Designing an antibody Fv against RsfS

The target is the ribosomal silencing factor RsfS from Alphaproteobacteria.

Target sequence (residues carry no prefix): MIDVVLDSLDDAKAENTVAIDITGKSSLSDHMVVTSGRSHRHVGAVADQLMRALKDEGYGSPRVEGLPHCDWVLVDGGDVIVHIFRPEVREFYNIEKMWQAEFSDNPN

Starting Fv (heavy chain H: and light chain L:, each numbered sequentially): VH: EVQLQQSGAELVKPGASVKISCKASGYISIYDDINWVKQSRGKSLEWIGYIVLGNGNTNYNQRFKGKATLTVDKSSSTAYIQLNSLTSEDSAVYYCARAEGGTPFVMKYWGQGTSVTVSS VL: DIVMTQTTSSLSASLGDRVTISCRASQDIEKFLNWYQQKPDGTVKLLLYYTSTLHSGVPSRFSGSGSGTDYSLTISNLEPEDIATYYCQQGFSIYLTFGGGTKLEIK

Co-folded model of the target and the binder:
């Protein structure tokens, strides 16, 4: 799943994509992916392309939040959770830091 | 369904501090945030800041830096605002309000408000 | 800060009327505009977000429109429960701001 997600985001020209291994930190997902679109319209296009890519690869239809306004779209594919932000919203919430903390500072 | 329950009214003296709680119940995501809003008598709503439930990350209205401190206790799903060095200008109703991930800056659910009165 | 202006601070209307409440931003906010209702008892509820999206459980007689700097809330077929103060709020900036409010009274 993660490879399909990353390929789709690259094809859609999503910006500053970060993939975080959250295995063992979340009971539901193994990876969190955080990326940006240049505008709310681009965020929407990235999300639409990702949903189609997951369906075409046989993963079914993911659960999606944040449409049609596209300030922050969540695409929940189960094993991979994808967050697609407008850039200023991404910096504000800084959610990728939630999972990137060093293990020595935040032992499980 | 989320309910937000705030702690009761406070009557305090100038120079004191007060801490207001906002307990969330129902389904809560680590991607959600709790906003705090001030309303002085007869005045508009004024945004104080927010705290992200999953990481404790905060952002403050510049007017409230040094006045307000936002914290969260994840184990009890409770957010707090501490107001320091109280003056009569801090007398107001204080609301907490929840925004959901995917719809940031949209305060979908509101607490009932907590009245703070600062009197000499 | 993005200044939000509601030039009408108070208005009166009759039951069954259609009213429009205006909100203006000091800059383009790209439709990131929300509306809240505050009842006389202090209870606050979200009505609409992103200009025109109705929040769950809000009656369809509430509607919103606008773009750029100019936004409005329309209430059709006024009911007694609509006695409240209505606030706009921008969510375009990371520093959120509210309008001054418009108090609606039913005569």
């Amino acid at each position: 799943m993660i490879d399909v997600v990353l390929d789709s985001l690259d094809d859609a020209k999503a910006e500053n994509t970060v993939a975080i291994d959250i295995t063992g930190k979340s009971s539901l997902s193994d990876h969190m992916v955080v990326t940006s679109g240049r505008s709310h319209r681009h965020v929407g296009a990235v999300a639409d392309q990702l949903m189609r890519a997951l369906k075409d690869e046989g993963y079914g239809s993911p659960r999606v939040e944040g449409l049609p306004h596209c300030d922050w779209v969540l695409v929940d594919g189960g094993d991979v959770i994808v967050h697609i932000f407008r850039p200023e919203v991404r910096e504000f919430y800084n959610i990728e830091k939630m999972w990137q903390a060093e293990f020595s500072d935040n032992p499980n | 369904e989320v309910q937000l329950q705030q702690s009761g009214a406070e009557l305090v003296k100038p120079g004191a501090s007060v801490k207001i709680s906002c307990k969330a119940s129902g389904y809560i995501s680590i991607y959600d945030d709790i906003n705090w809003v001030k309303q002085s008598r007869g005045k508009s709503l004024e945004w104080i800041g927010y705290i992200v439930l999953g990481n404790g990350n905060t952002n403050y209205n510049q007017r409230f830096k040094g006045k307000a401190t936002l914290t969260v206790d994840k184990s009890s799903s409770t957010a707090y605002i501490q107001l320091n060095s109280l003056t009569s200008e801090d007398s107001a109703v204080y609301y907490c309000a929840r925004a959901e991930g995917g719809t940031p800056f949209v305060m979908k659910y509101w607490g009932q408000g907590t009245s703070v009165t600062v009197s000499s | 800060d993005i200044v939000m202006t509601q030039t009408t601070s108070s208005l009166s209307a009759s039951l069954g009327d259609r009213v429009t409440i205006s909100c203006r931003a000091s800059q383009d906010i790209e439709k990131f505009l929300n509306w809240y209702q505050q009842k006389p008892d202090g209870t606050v509820k979200l009505l609409l977000y992103y200009t025109s999206t109705l929040h769950s459980g809000v009656p369809s007689r509430f509607s919103g429109s606008g773009s750029g700097t100019d936004y409005s809330l329309t209430i059709s077929n006024l009911e007694p429960e609509d006695i409240a103060t209505y606030y706009c709020q921008q969510g375009f900036s990371i520093y959120l701001t509210f309008g001054g409010g418009t108090k609606l009274e039913i005569k």

All structures and binding outcomes here are computed predictions, and none has been measured.

Variant 1. What do H:G102P in CDR-H3 and L:F32R in CDR-L1 do to the starting design? Result: The pair is predicted to improve binding and becomes the template, the best design so far and the base for further mutations. Glycine only grazed G66 and W72, whereas proline rests against E65 and L74. L:F32 lay against D71 and R86. The arginine forms a salt bridge with D71, hydrogen-bonds to the H69 backbone and touches H40, plausibly outweighing the nearby positive charge of R86. Either mutation could drive the gain.

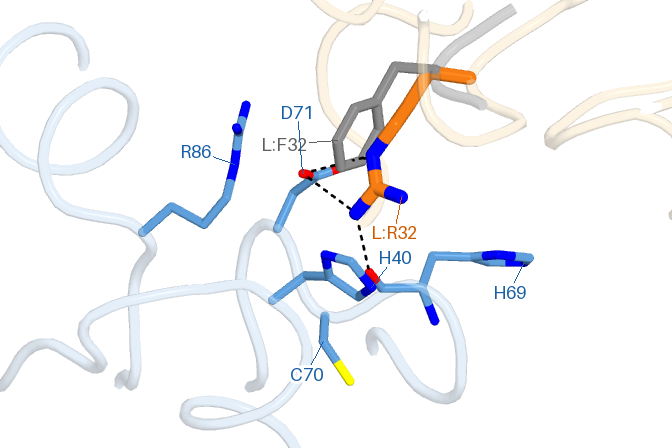
L:F32R near H40, H69, D71 and R86, with the old side chain gray, the new one orange and target residues blue. Only one of the repeated predictions is pictured each time, with dashes for its possible hydrogen bonds; the text follows the consensus of the predictions, so the two can differ.

Variant 2. How does H:D33N + H:V52T + L:I94L, spanning CDR-H1, CDR-H2 and CDR-L3, compare? Result: It is predicted to be neutral, so the template stays. H:N33 loses the aspartate's hydrogen bond to Y93, H:T52 lets go of that ring, and L:L94 trades F92 for V89 while keeping E88. A new contact between H:F105 and D71 may partly compensate.

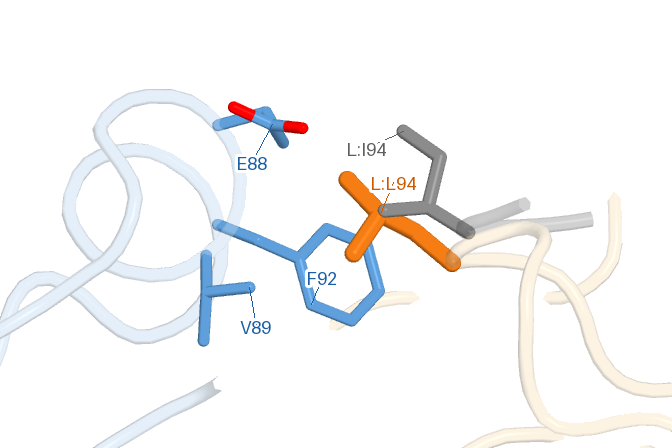
L:I94L beside E88, V89 and F92.

Variant 3. What comes of H:N59F in CDR-H2 with H:F105W in CDR-H3? Result: This is a poorer predicted binder. H:F59 touches F92 as the asparagine did, and the tryptophan adds F92 to the old V89 contact. However, H:N57 loses its hydrogen bond to the F92 backbone and L:I94 leaves E88, suggesting that the larger rings displace their neighbors.

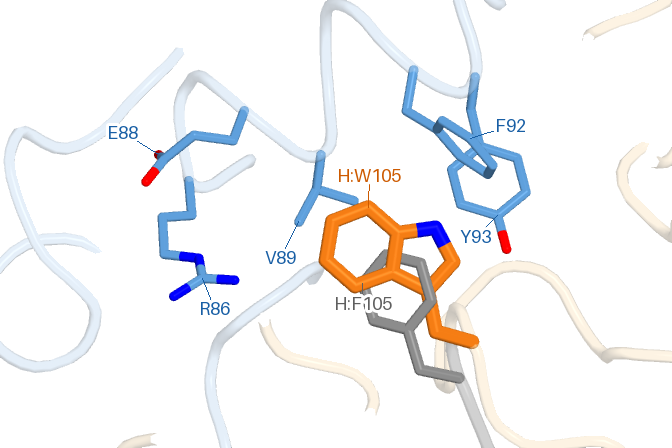
H:F105W among E88, V89, F92 and Y93.

Variant 4. Does H:D33E + L:F92I, in CDR-H1 and CDR-L3, make a difference? Result: Predicted binding is about the same, and neither mutation is kept. The longer acid still touches Y93 and hydrogen-bonds to it. L:I92 keeps the hydrogen bond to R86, which uses the binder's backbone and so needs no particular side chain.

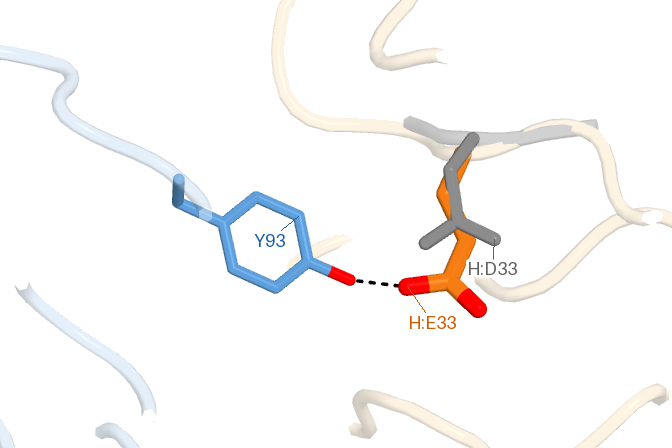
H:D33E next to Y93.

Variant 5. What about H:N55L + H:G56W in CDR-H2, combined with L:I94K in CDR-L3? Result: The combination is predicted to be deleterious. Leucine touches I95 as well as M98, but cannot make the asparagine's hydrogen bond to the Y93 backbone. H:N57 switches to that backbone from F92's. H:W56, like the glycine, finds no lasting partner, and L:K94 keeps F92 but loses E88. The rearranged hydrogen bonds are one possible cause.

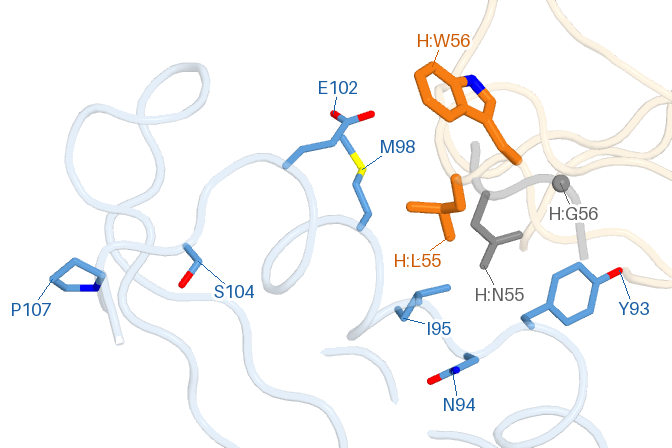
H:N55L and H:G56W near Y93, I95 and M98.

Variant 6. What happens when L:Y50F removes a hydroxyl from CDR-L2? Result: There is a predicted gain, and this becomes the template. Tyrosine touched H69 and hydrogen-bonded to D71, while phenylalanine lies against both P68 and H69. L:Y49 also reaches H69, and L:F92 reaches H40. The L:R32 salt bridge to D71 disappears, so a closer fit around the P68–H69 loop seems to count for more than these polar links to D71.

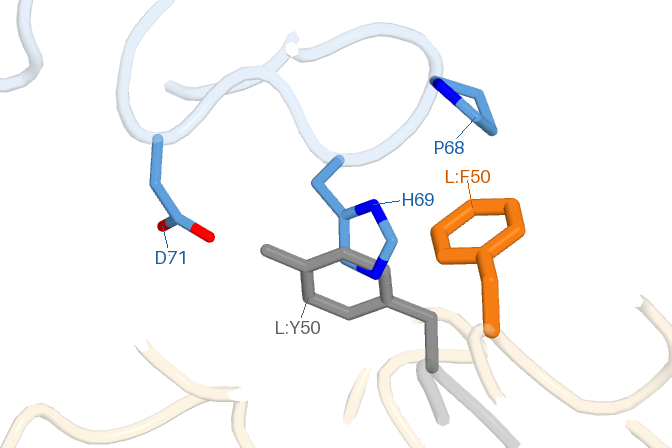
L:Y50F beside P68, H69 and D71.

Variant 7. How do H:V52I + H:N55T in CDR-H2 fare with the framework mutation L:Y49W? Result: They are predicted to impair binding. Isoleucine touches Y93 just as valine did. Threonine keeps M98 but drops the hydrogen bond to the Y93 backbone, and the bulkier L:W49 loses H69. Either loss could be responsible.

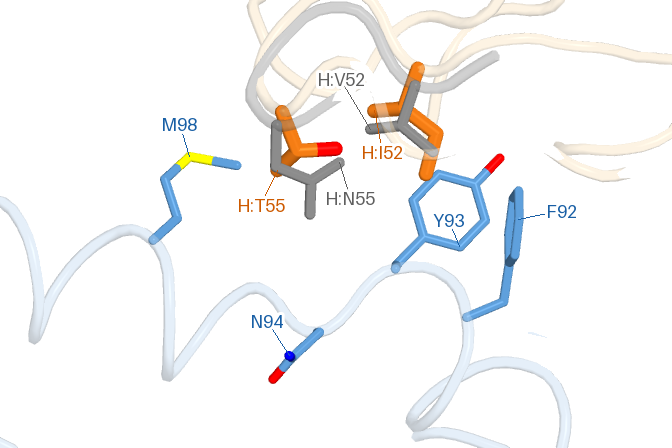
H:N55T and H:V52I near F92, Y93 and M98.

Variant 8. What follows from H:Y31W + H:D33N in CDR-H1 plus L:F92W in CDR-L3? Result: The predicted loss is large, and the Fv shifts on the target. H:W31 still touches W72 and H83, but loses I95 and only rests against W99, to which tyrosine hydrogen-bonded. H:N33 releases Y93, and L:W92 releases H40. Since H:D33N was tolerated in variant 2, the bulky tryptophans are the likelier culprits.

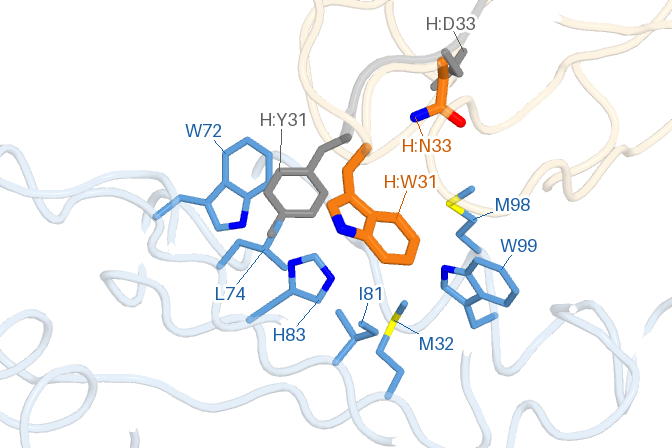
H:Y31W and H:D33N with W72, H83 and W99, the old binder overlaid on the new pose.

Variant 9. What does H:P104S do by itself in CDR-H3? Result: It is predicted to bind worse. Serine touches Y93 as proline did, without adding a hydrogen bond. Although L:R32 regains its salt bridge, H:F105 loses D71 and V89, and L:F92 loses H40. In this template, the rigid proline may help position its neighbor.

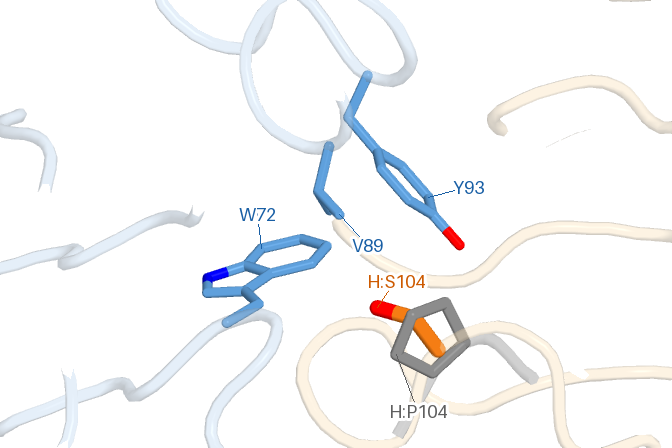
H:P104S near W72, V89 and Y93.

Variant 10. How does H:Y31R in CDR-H1 combine with H:P104T + H:F105W in CDR-H3? Result: This is a far poorer predicted binder. The complex cannot be placed reliably, so the new contacts are unknown. The mutations replace a tyrosine nestled against W72, H83 and I95, the proline on Y93, and the phenylalanine on D71 and V89, perhaps disturbing too much at once.

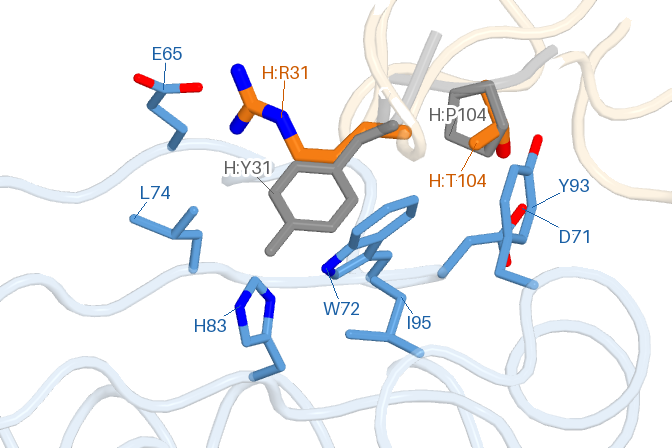
H:Y31R and H:P104T near E65, W72, H83 and Y93.

Variant 11. What is the effect of H:N55W + H:N57M + H:N59V, all in CDR-H2? Result: The set is predicted to be strongly deleterious, with no trustworthy binding geometry. H:N55 and H:N57 hydrogen-bonded to the backbone of Y93 and F92, respectively, and H:N59 touched F92. Swapping these small amides for hydrophobic groups probably removes a polar anchor.

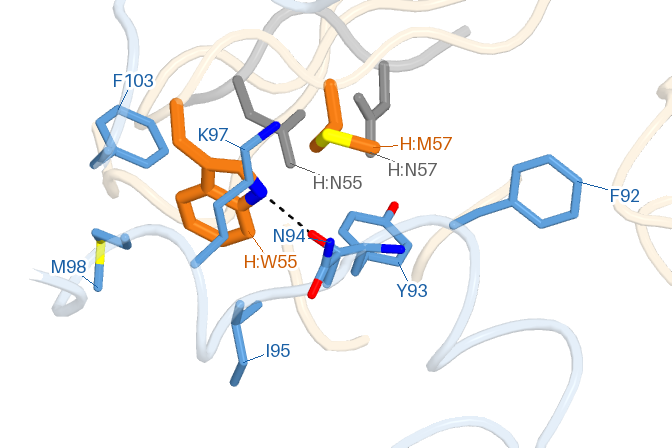
H:N55W and H:N57M near F92, Y93 and M98.

Variant 12. Where does H:I30L + H:N57E + H:P102S, one mutation per heavy-chain CDR, lead? Result: It gives a large predicted loss and an unresolved binding mode. H:I30 only brushed M98, so the other mutations look more suspect. Glutamate lacks the amide with which H:N57 bonded to the F92 backbone, and serine lacks the ring that H:P102 set against E65 and W72.

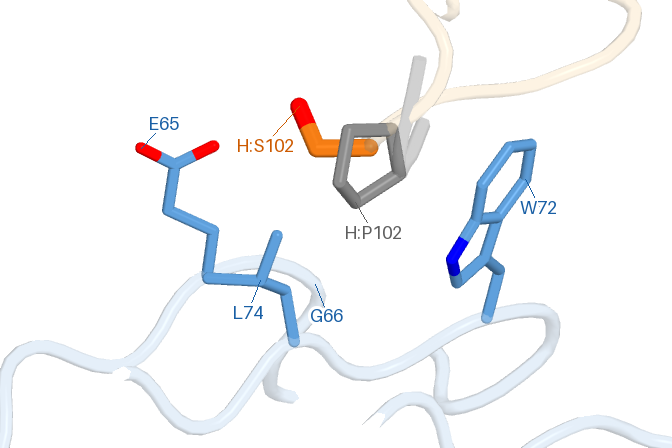
H:P102S near E65, G66, W72 and L74.

Variant 13. How does H:Y31M + H:P102S + L:F50I, in CDR-H1, CDR-H3 and CDR-L2, perform? Result: It is predicted to bind far worse, and its placement is too uncertain to read contacts from. Both H:Y31 and H:P102 leaned on W72, while L:F50 covered P68 and H69. Removing these rings together may cost too much shape complementarity.

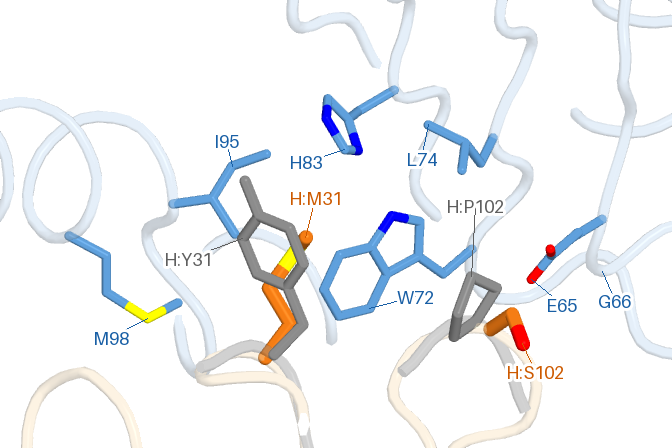
H:Y31M and H:P102S around E65, W72, H83 and I95.

Variant 14. What do L:F50Y in CDR-L2 and L:F92Y in CDR-L3 do together? Result: The added hydroxyls are predicted to impair binding. L:Y50 keeps H69 but loses P68, and L:Y92 leaves H40 to skim R86. The L:R32 salt bridge returns, but H:P102 loses W72, and H:N57 abandons the F92 backbone to replace H:N55 at Y93. The cost appears to be spread across both chains.

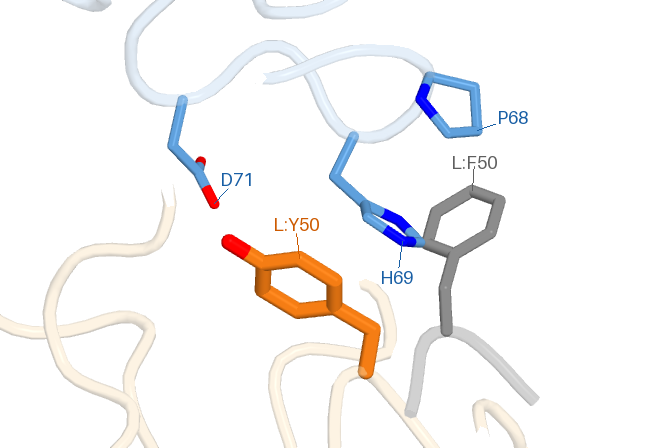
L:F50Y with P68, H69 and D71.

Variant 15. What about H:V52Y in CDR-H2 alongside H:P102E in CDR-H3? Result: A large loss is predicted, with no dependable model of the complex. Tyrosine may be too big where valine met Y93. Glutamate replaces the proline that touched E65 and W72, and might be repelled by E65. Neither explanation can be separated from the other.

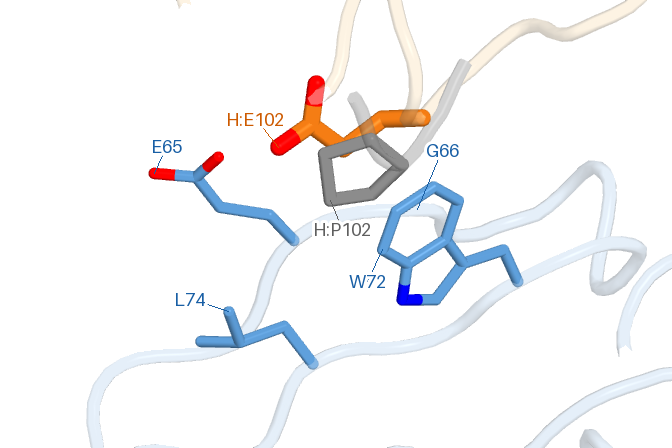
H:P102E near E65, G66, W72 and L74.

Variant 16. How does H:D33L + H:T58A + L:F50Y, in CDR-H1, CDR-H2 and CDR-L2, compare? Result: It is a better predicted binder, and all three mutations enter the template. Leucine exchanges the aspartate's hydrogen bond to Y93 for nonpolar contact with F92 and Y93, a natural match for aromatic rings. H:A58 barely reaches F92, much like threonine. This time L:Y50 holds both P68 and H69, suggesting that the ring's placement matters more than its hydroxyl. H:T103 also reaches H69, and new hydrogen bonds join the H:Y31 backbone to Y93 and L:R32 to the P68 backbone. No single mutation can be credited.

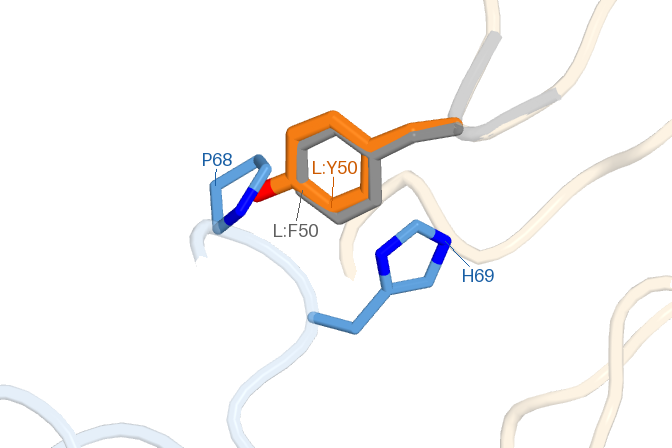
L:F50Y beside P68 and H69.

Variant 17. What does L:F92Y in CDR-L3 do alone on this template? Result: The mutation is predicted to be neutral and is set aside. Tyrosine preserves the ring contact with H40 and adds a hydrogen bond from its own backbone to R86, evidently with little net effect.

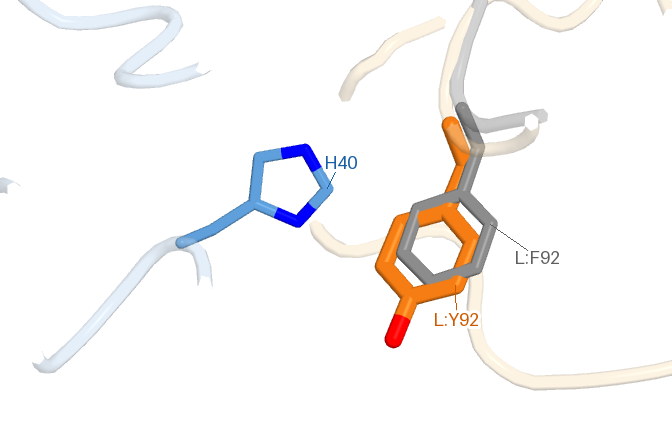
L:F92Y next to H40.

Variant 18. What comes of H:Y31K + H:P104S + L:F92Y, in CDR-H1, CDR-H3 and CDR-L3? Result: The combination is predicted to be beneficial and becomes the template. Lysine gives up the tyrosine's contacts with I95, M98 and W99, but keeps W72 and the backbone bond to Y93, and forms a salt bridge with E65. H:S104 loses proline's D71 contact but, unlike in variant 9, hydrogen-bonds to Y93, possibly helped by the changed surroundings. L:Y92 stays on H40. Since L:F92Y alone was neutral, the heavy-chain pair probably supplies the gain.

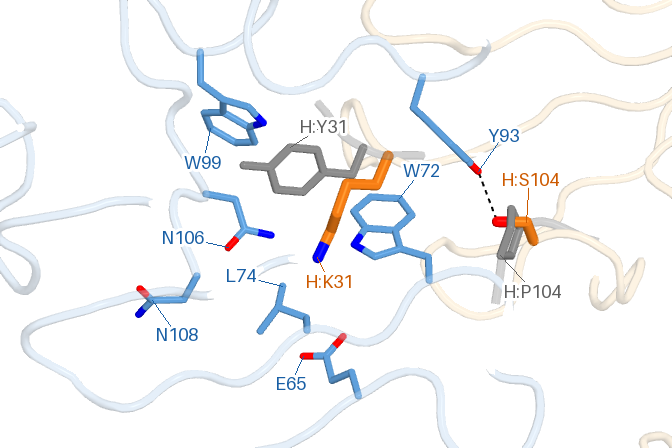
H:Y31K and H:P104S near E65, W72 and Y93.

Variant 18 is the best design overall, with a confidently modelled interface, and is predicted to bind far better than the start. It carries H:Y31K + H:D33L + H:T58A + H:G102P + H:P104S + L:F32R + L:F92Y.

Final sequence: VH: EVQLQQSGAELVKPGASVKISCKASGYISIKDLINWVKQSRGKSLEWIGYIVLGNGNANYNQRFKGKATLTVDKSSSTAYIQLNSLTSEDSAVYYCARAEGPTSFVMKYWGQGTSVTVSS VL: DIVMTQTTSSLSASLGDRVTISCRASQDIEKRLNWYQQKPDGTVKLLLYYTSTLHSGVPSRFSGSGSGTDYSLTISNLEPEDIATYYCQQGYSIYLTFGGGTKLEIK

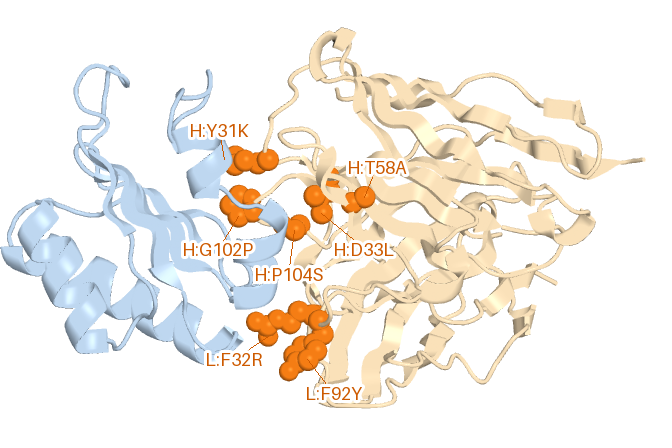
The final complex, with the target pale blue, the binder pale orange and side chains that differ from the start as orange spheres.

What does RsfS want from a binder? At the helical residues F92 and Y93, the predictions favor modest hydrophobic side chains, H:L33 and H:V52, together with the amides of H:N55 and H:N57, which bond to the target's backbone. H:S104 suits this patch when it can hydrogen-bond to Y93. At the strand residues E65 and W72, they favor proline at H:102 and, in the final combination, lysine at H:31. Around the P68–H69 loop and H40, they favor arginine at L:32, which bonds to the loop's backbone, and phenylalanine or tyrosine at L:50 and L:92. A salt bridge to D71 appears dispensable.

The predictions argue against replacing H:P102 or the CDR-H2 asparagines, and against adding bulk with tryptophan, as at H:105 beside V89. Every variant that did so was predicted to bind worse, although each carried several mutations. They also favor judging mutations in context, since H:P104S and L:F50Y each appear in both a predicted loss and a predicted gain.